User: The target is the UPF0102 protein CVT95_12795 from Bacteroidota.

Target sequence: MIHKQIIGKKGEQLAVDYLISNNYKICHKNWRKGKDEIDIIALEDDFIIFVEVKTRTSDFFGQPESFVNQRKQENMIRAANAYVEEKDIDKEVRFDIISIILSNNKTSLKHIKDAFNALS

Starting minibinder: MKILSTYSEEEDGIAFVRVVGKAKSKEGNIIPFIVSAWMEILGEDEYEVISFNFLANGIFLTEEEFNKLLDAEEMKRLALKTFEEWRRSQ

Structure prediction before any mutation:
């Protein structure tokens, strides 16, 4: 049984399910530029949205669900800038977190919009 | 019931299927839904479902909650049929 090995993949697909169901257009999953990676890139109205997916089981103790350390933020900003330049995107940039807790046949999801800015 | 899109993938003995659609609810309204499933591949024509997930009107629901609005057993069958058809075409 390798179910624990797919927790992150499961969380990413649940986040996609949520975004589709809430009328976001999915542009990419797991987009890479060098060592930088964006979990999900999506469109909503006038925004291009770069999403970090955080998936935990109910027995996990760790960082707050809204926490993305500064190095990760810098990596995401660098990747987002590369994506916007590469695809010639003319939309406002937003960084979101989707936090998912998997427990006993129940999915709990929190969508934290505009979780951090490109400002240093 | 109208299917709007489907997606399937299989990698390293694990598979996933998603069906996006809209259907008439038990109250008579047309509502959007998503049913998805994760499967473990056990052999050429054999798999075991790990889990199902349900959304209606943009909200994750348990199977019991989903079944108050739409037919959850029907949607589970739809997801698995979609996966099986996709897999045969690969």
């Amino acid at each position: 049984m390798i179910h624990k090995q797919i927790i992150g993949k499961k969380g990413e697909q649940l986040a996609v399910d949520y975004l589709i169901s809430n009328n976001y257009k999915i542009c990419h999953k797991n987009w890479r530029k060098g060592k930088d990676e964006i979990d999900i890139i999506a469109l909503e109205d006038d925004f291009i949205i770069f999403v970090e997916v955080k998936t935990r089981t109910s027995d996990f103790f760790g960082q707050p669900e809204s926490f993305v350390n500064q190095r990760k933020q810098e990596n995401m900003i660098r990747a987002a800038n590369a994506y916007v330049e590469e695809k010639d995107i003319d939309k406002e940039v937003r960084f979101d977190i989707i936090s998912i807790i998997l427990s006993n046949n129940k999915t709990s999801l929190k969508h934290i919009k505009d979780a951090f800015n490109a400002l240093s | 019931m109208k299917i709007l899109s489907t997606y399937s993938e299989e990698e390293d003995g694990i598979a996933f299927v998603r069906v996006v659609g809209k259907a008439k609810s038990k109250e008579g309204n047309i509502i959007p839904f998503i049913v998805s499933a994760w499967m473990e591949i056990l052999g050429e024509d054999e798999y075991e479902v790990i889990s199902f997930n349900f959304l209606a009107n943009g909200i994750f629901l348990t199977e019991e909650e989903f079944n108050k609005l739409l037919d959850a057993e029907e949607m589970k069958r739809l997801a698995l049929k979609t996966f099986e058809e996709w897999r045969r075409s690969q």

Expert: All structures and effects here are computed by comparing predicted interfaces, and none is measured.

User: The first trial is R18S. The binder's Arg18 hydrogen-bonds to target Gln13, forms a salt bridge with Asp17 and rests against Val16 and Ile20. What happens?

Expert: The calculation strongly disfavors it. Serine manages only a hydrogen bond to target Asp17, probably lacking the reach and charge to engage several helix residues at once.

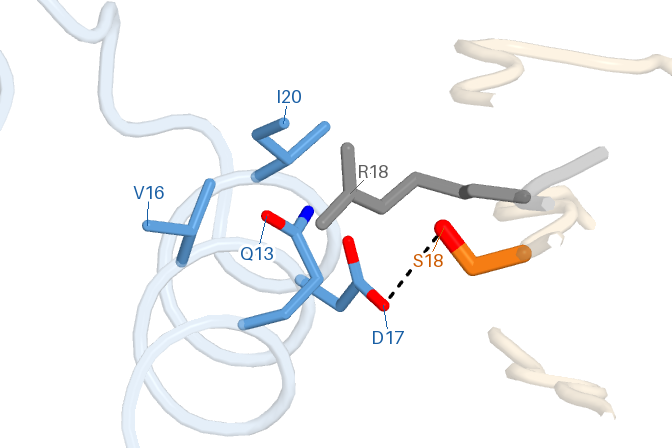
R18S, with the old side chain gray, the new one orange, and target Gln13, Val16, Asp17 and Ile20 blue. Throughout, dashed lines are the polar contacts of just the one model drawn; the text follows the consensus of the predictions, so the two can differ.

User: What about L4K/I14Y/F16Y? Binder Leu4 has no steady target contact, while Ile14 touches target Ile6 and Phe16 touches target Gln13.

Expert: This is expected to help, and becomes the best design so far. Both tyrosines keep those contacts, Tyr16 adds a hydrogen bond to target Asp17, and Lys4 finds no steady partner. No single mutation can take the credit.

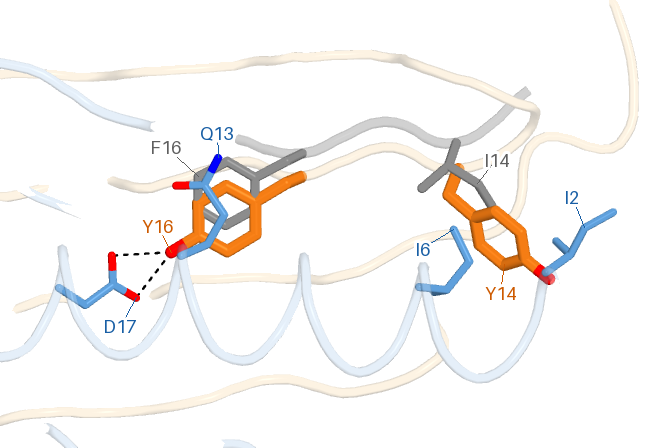
F16Y and I14Y beside target Ile2, Ile6, Gln13 and Asp17.

User: And L55F, where the binder's leucine meets target Asp17?

Expert: The prediction is about the same, so leucine stays. The ring also reaches target Leu14, Tyr18 and Ser21, but lost contacts elsewhere, including hydrogen bonds to Gln13 and Thr107, may offset that.

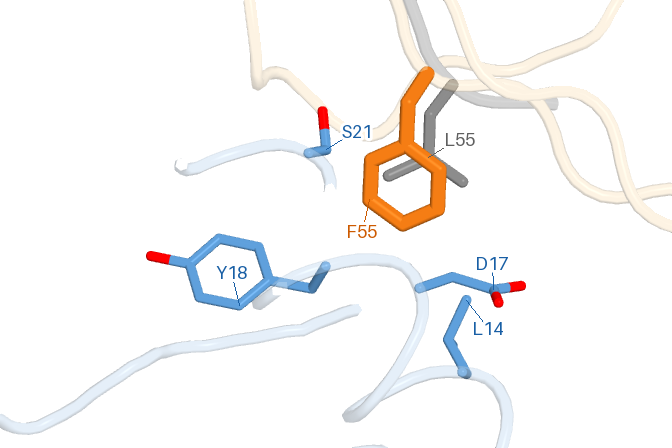
L55F with target Leu14, Asp17, Tyr18 and Ser21.

User: Next is Y7E/I34N. Binder Tyr7 grazes target Gln13 and Lys29, and Ile34 lies against target Asp17, Ile20 and Ser21.

Expert: The pair is predicted to destabilize the complex. Glu7 gains a salt bridge to target Lys29, and Asn34 hydrogen-bonds to Ser21 and the Asp17 backbone. These may not repay losing nonpolar contact with target Ile20, though either mutation could be responsible.

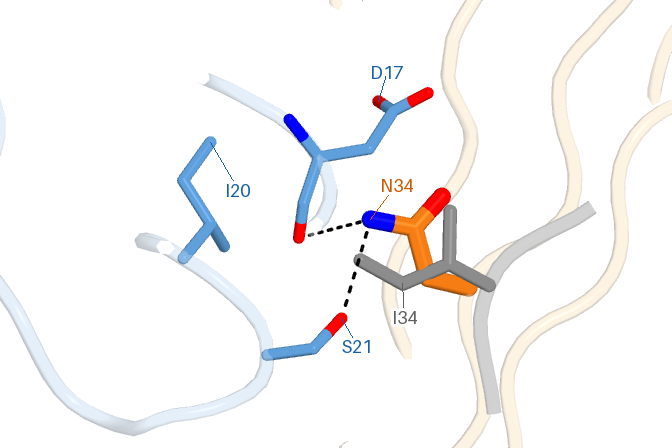
I34N near target Asp17, Ile20 and Ser21.

User: How does E11M/L55R/N57T fare? Binder Glu11 forms a salt bridge with target Lys9, Leu55 touches target Asp17, and Asn57 brushes target Ser21.

Expert: It is expected to hurt badly, and no reliable binding arrangement emerges. Removing the salt bridge or putting a charge at position 55 could be the cause.

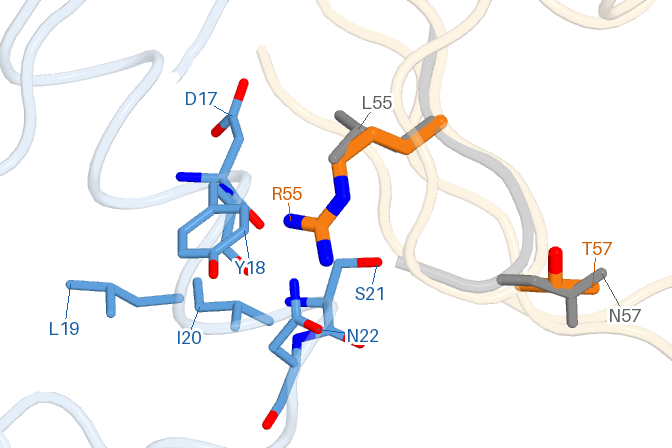
L55R and N57T overlaid on the earlier design's pose, with the target stretch from Asp17 to Asn22.

User: What does F60G do? This binder loop residue sits against target Leu14, Thr107 and Leu109.

Expert: The calculation heavily disfavors it and cannot place the binder confidently. Glycine presumably leaves this largely hydrophobic patch uncovered and may loosen the loop.

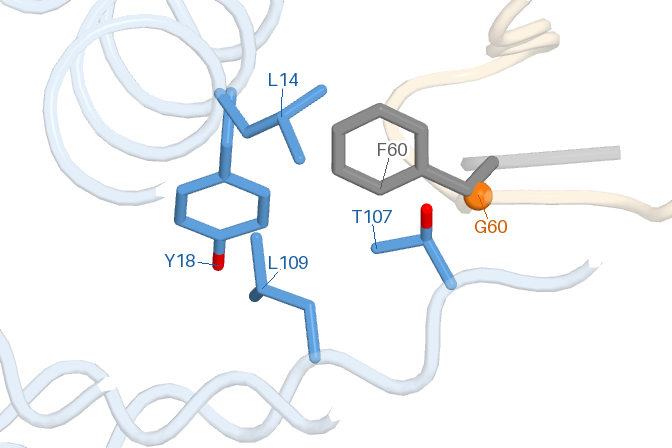
F60G with target Leu14, Tyr18, Thr107 and Leu109.

User: Consider E9A/E11D/I34V. Binder Glu9 hydrogen-bonds to target Gln13, Glu11 pairs with target Lys9, and Ile34 contacts target Asp17, Ile20 and Ser21.

Expert: These are expected to hurt. Asp11 preserves the salt bridge, but Ala9 loses the hydrogen bond and Val34 no longer reaches target Ile20. Either loss might explain it.

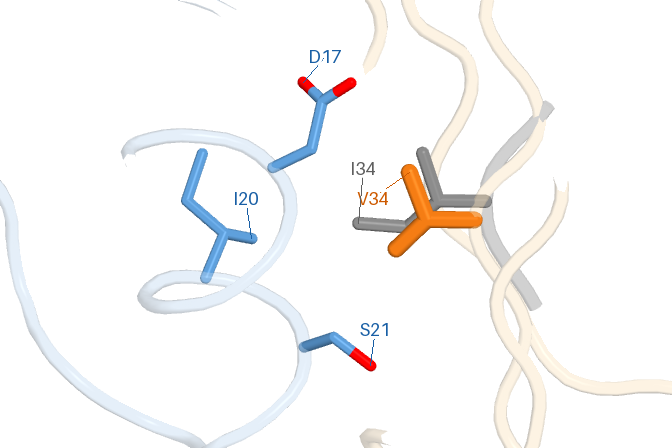
I34V beside target Asp17, Ile20 and Ser21.

User: What about Y14H, where the binder's tyrosine touches target Ile6?

Expert: Little change is predicted, and tyrosine is retained. Histidine still meets target Ile6, suggesting that a smaller ring can do the same job.

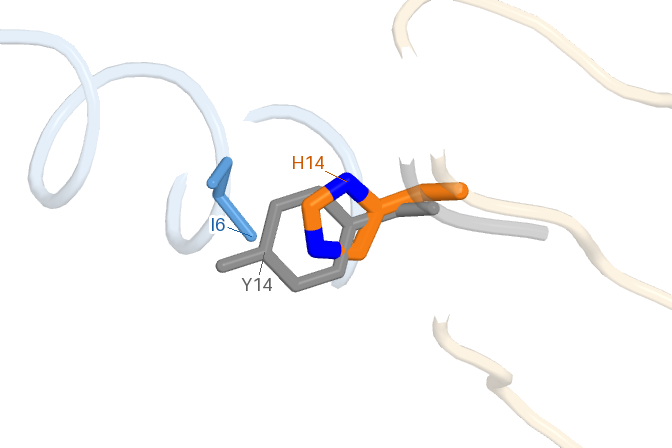
Y14H next to target Ile6.

User: And F60L, replacing the binder ring that contacts target Leu14, Thr107 and Leu109?

Expert: This is predicted to stabilize the complex, giving a new best design so far. Leu60 keeps target Leu14 and Thr107, while binder Leu55 gains target Tyr18 and Ser21. Although the Leu109 contact and hydrogen bonds to target Lys10 and Thr107 disappear, the compact side chain may let this region settle better.

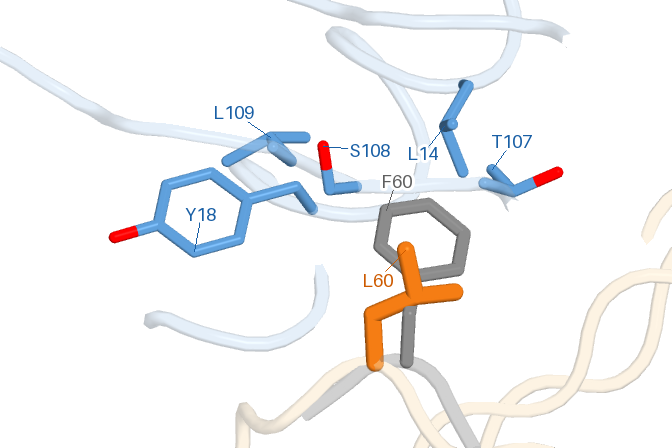
F60L with target Leu14, Tyr18, Thr107, Ser108 and Leu109.

User: Now Y16F/S25D. Binder Tyr16 touches target Gln13 and hydrogen-bonds to Asp17, while Ser25 has no steady target contact.

Expert: The calculation favors the pair, which joins the best design so far. The restored Phe16 keeps target Gln13 but gives up the hydrogen bond, and Asp25 has no steady partner. Binder Tyr14 gains contact with target His3, and Arg18 a bond to the Gln13 backbone. Those shifts may contribute, but neither mutation is isolated.

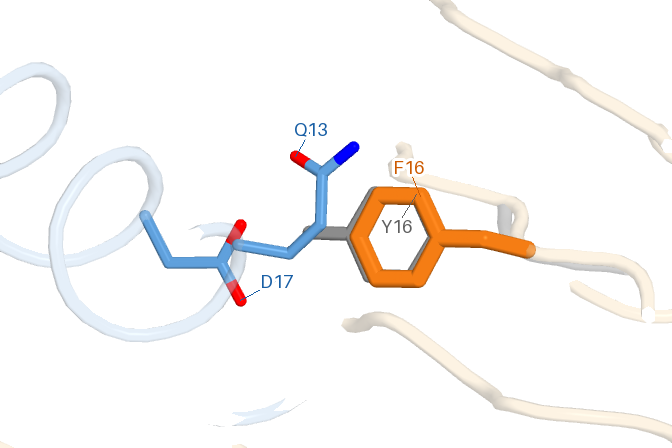
Y16F beside target Gln13 and Asp17.

User: How about R18H/S36G/L55A? All three binder residues contact target Asp17. Arg18 also reaches target Gln13, Val16 and Ile20, and Leu55 reaches Tyr18 and Ser21.

Expert: Severe destabilization is predicted, with no dependable placement of the binder. Shrinking three partners of target Asp17 together probably strips the interface's center.

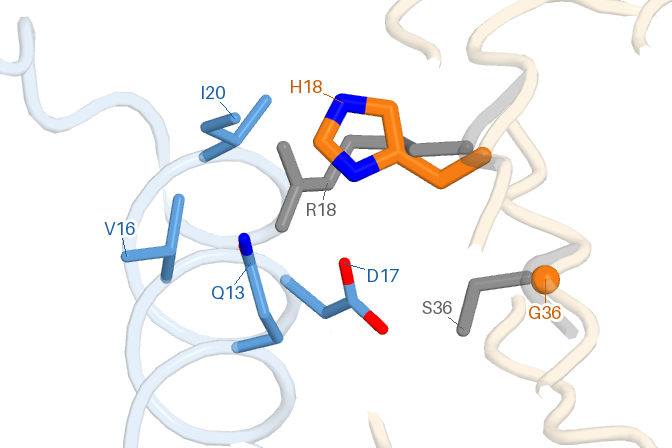
R18H and S36G laid onto the earlier design's pose, with target Gln13, Val16, Asp17 and Ile20.

User: What happens with L60M, given that the binder's leucine rests on target Leu14 and Thr107?

Expert: It is expected to hurt greatly. Methionine only skims target Leu14, Tyr18, Thr107 and Leu109, and binder Tyr14 loses target His3. Hydrophobicity alone seems insufficient, perhaps because a flexible, unbranched chain fits less snugly than leucine or phenylalanine.

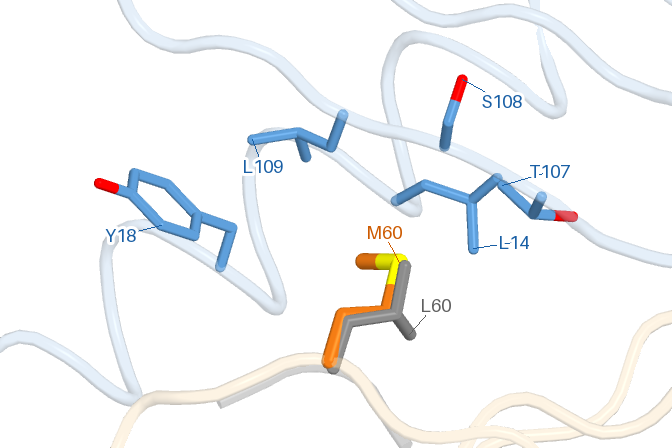
L60M with target Leu14, Tyr18, Thr107, Ser108 and Leu109.

User: Next is F16L/I34N/N53I. Binder Phe16 touches target Gln13, Ile34 meets target Asp17, Ile20 and Ser21, and Asn53 touches target Leu14.

Expert: The combination is strongly disfavored by the calculation, leaving the binder's position uncertain. Asn34 again appears in a poorer design, but the other mutations prevent blaming it alone.

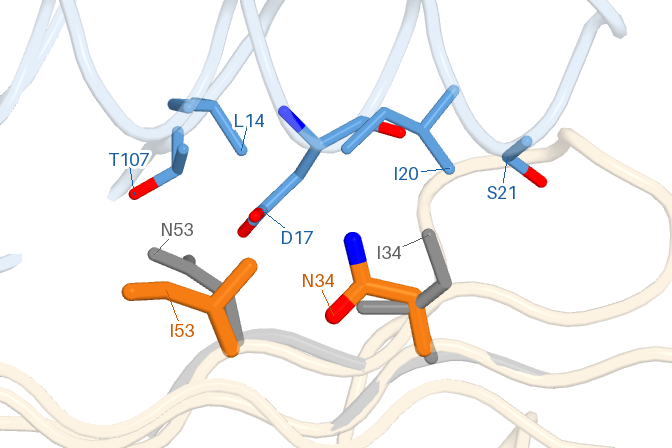
I34N and N53I superimposed on the earlier design's pose, with target Leu14, Asp17, Ile20, Ser21 and Thr107.

User: And Y14S/R18Y/W38D? Binder Tyr14 contacts target His3, Gln5 and Ile6, Arg18 spans target Gln13, Val16, Asp17 and Ile20, and Trp38 covers target Ile6, Lys9, Lys10 and Gln13.

Expert: This is predicted to destabilize the complex sharply, and no trustworthy arrangement results. Losing two broad rings and the salt bridge to target Asp17 is probably too much.

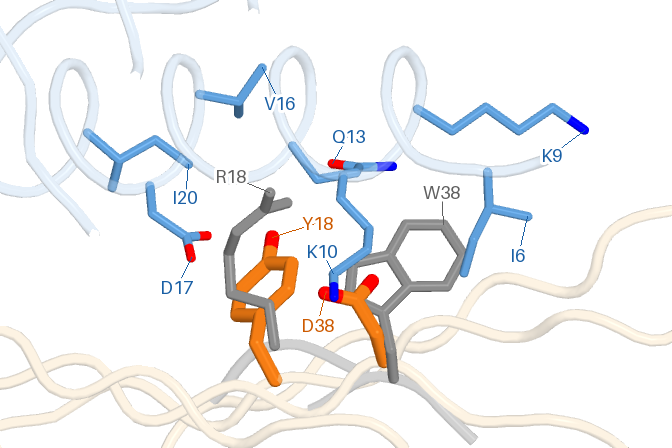
Y14S/R18Y/W38D's R18Y and W38D mutations overlaid on the earlier design's pose, with target residues including Ile6, Lys9, Gln13 and Asp17.

User: What about Y14G alone? The binder's tyrosine hydrogen-bonds to target His3 and Gln5, and lies against both and Ile6.

Expert: A large loss of stability is predicted. Glycine merely grazes target Met1, and binder Glu9, Glu11 and Ile50 lose contacts too. Since isoleucine and histidine both reached target Ile6, the need is probably for enough bulk, and glycine may also weaken the strand.

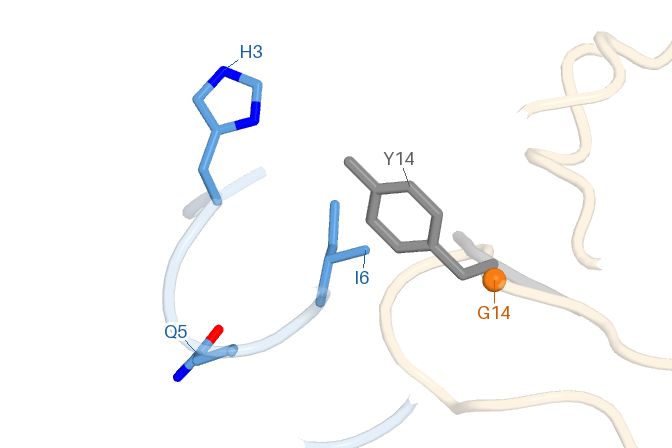
Y14G near target His3, Gln5 and Ile6.

User: How does Y7N/V20M/E40D do? Binder Tyr7 brushes target Gln13, Val20 touches target Ile20, and Glu40 skims target His3.

Expert: The calculation disfavors it by a wide margin. Met20 still touches target Ile20, while Asn7 and Asp40 have no steady contacts. Binder Tyr14 loses target His3 and Arg18 loses its bond to the Gln13 backbone, but the contacts do not clearly explain so large a drop.

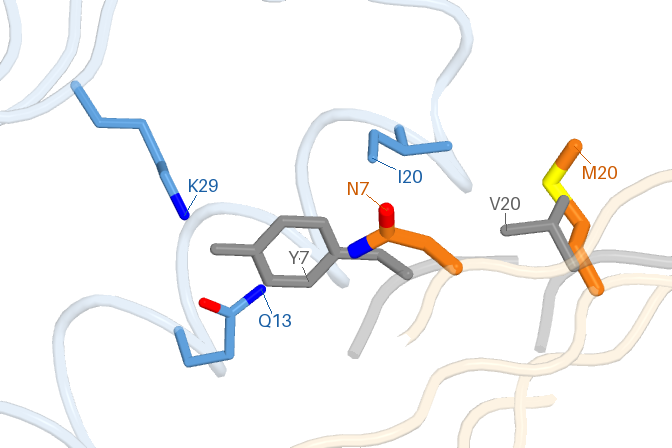
V20M and Y7N with target Gln13, Ile20 and Lys29.

User: Which design is best overall, and what does this target want?

Expert: The best comes from the tenth trial and carries L4K/I14Y/S25D/F60L relative to the start. It is strongly favored over the starting design, with a confidently predicted interface.

Final sequence: MKIKSTYSEEEDGYAFVRVVGKAKDKEGNIIPFIVSAWMEILGEDEYEVISFNFLANGILLTEEEFNKLLDAEEMKRLALKTFEEWRRSQ

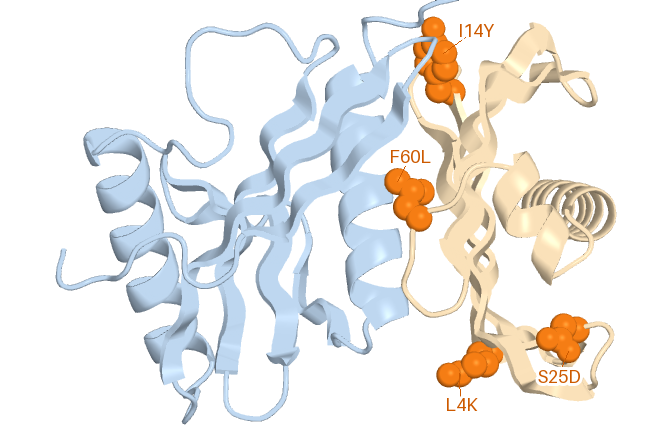
The final complex, with the target pale blue, the binder pale orange and side chains differing from the start as orange spheres.

The predictions favor a binder sheet laid along the target helix running from Lys9 to Asn22. Single mutations give the firmest lessons. Position 18 favors a long, positive arginine reaching target Gln13 and Asp17. Position 14 favors a substantial side chain, such as tyrosine or histidine, against target Ile6. Position 60 favors leucine against target Leu14 and Thr107, with phenylalanine second, and position 55 accepts either.

With less certainty, the predictions support keeping binder Trp38 over target Ile6 and Lys10, Phe16 against target Gln13, and Ile34 and Val20 against target Ile20. The same goes for binder Glu9, Glu11 and Ser36 as polar partners of target Gln13, Lys9 and Asp17, respectively.

They argue against serine at binder position 18, glycine at 14 or 60, methionine at 60, and assuming that extra hydrogen bonds will make up for lost nonpolar contact.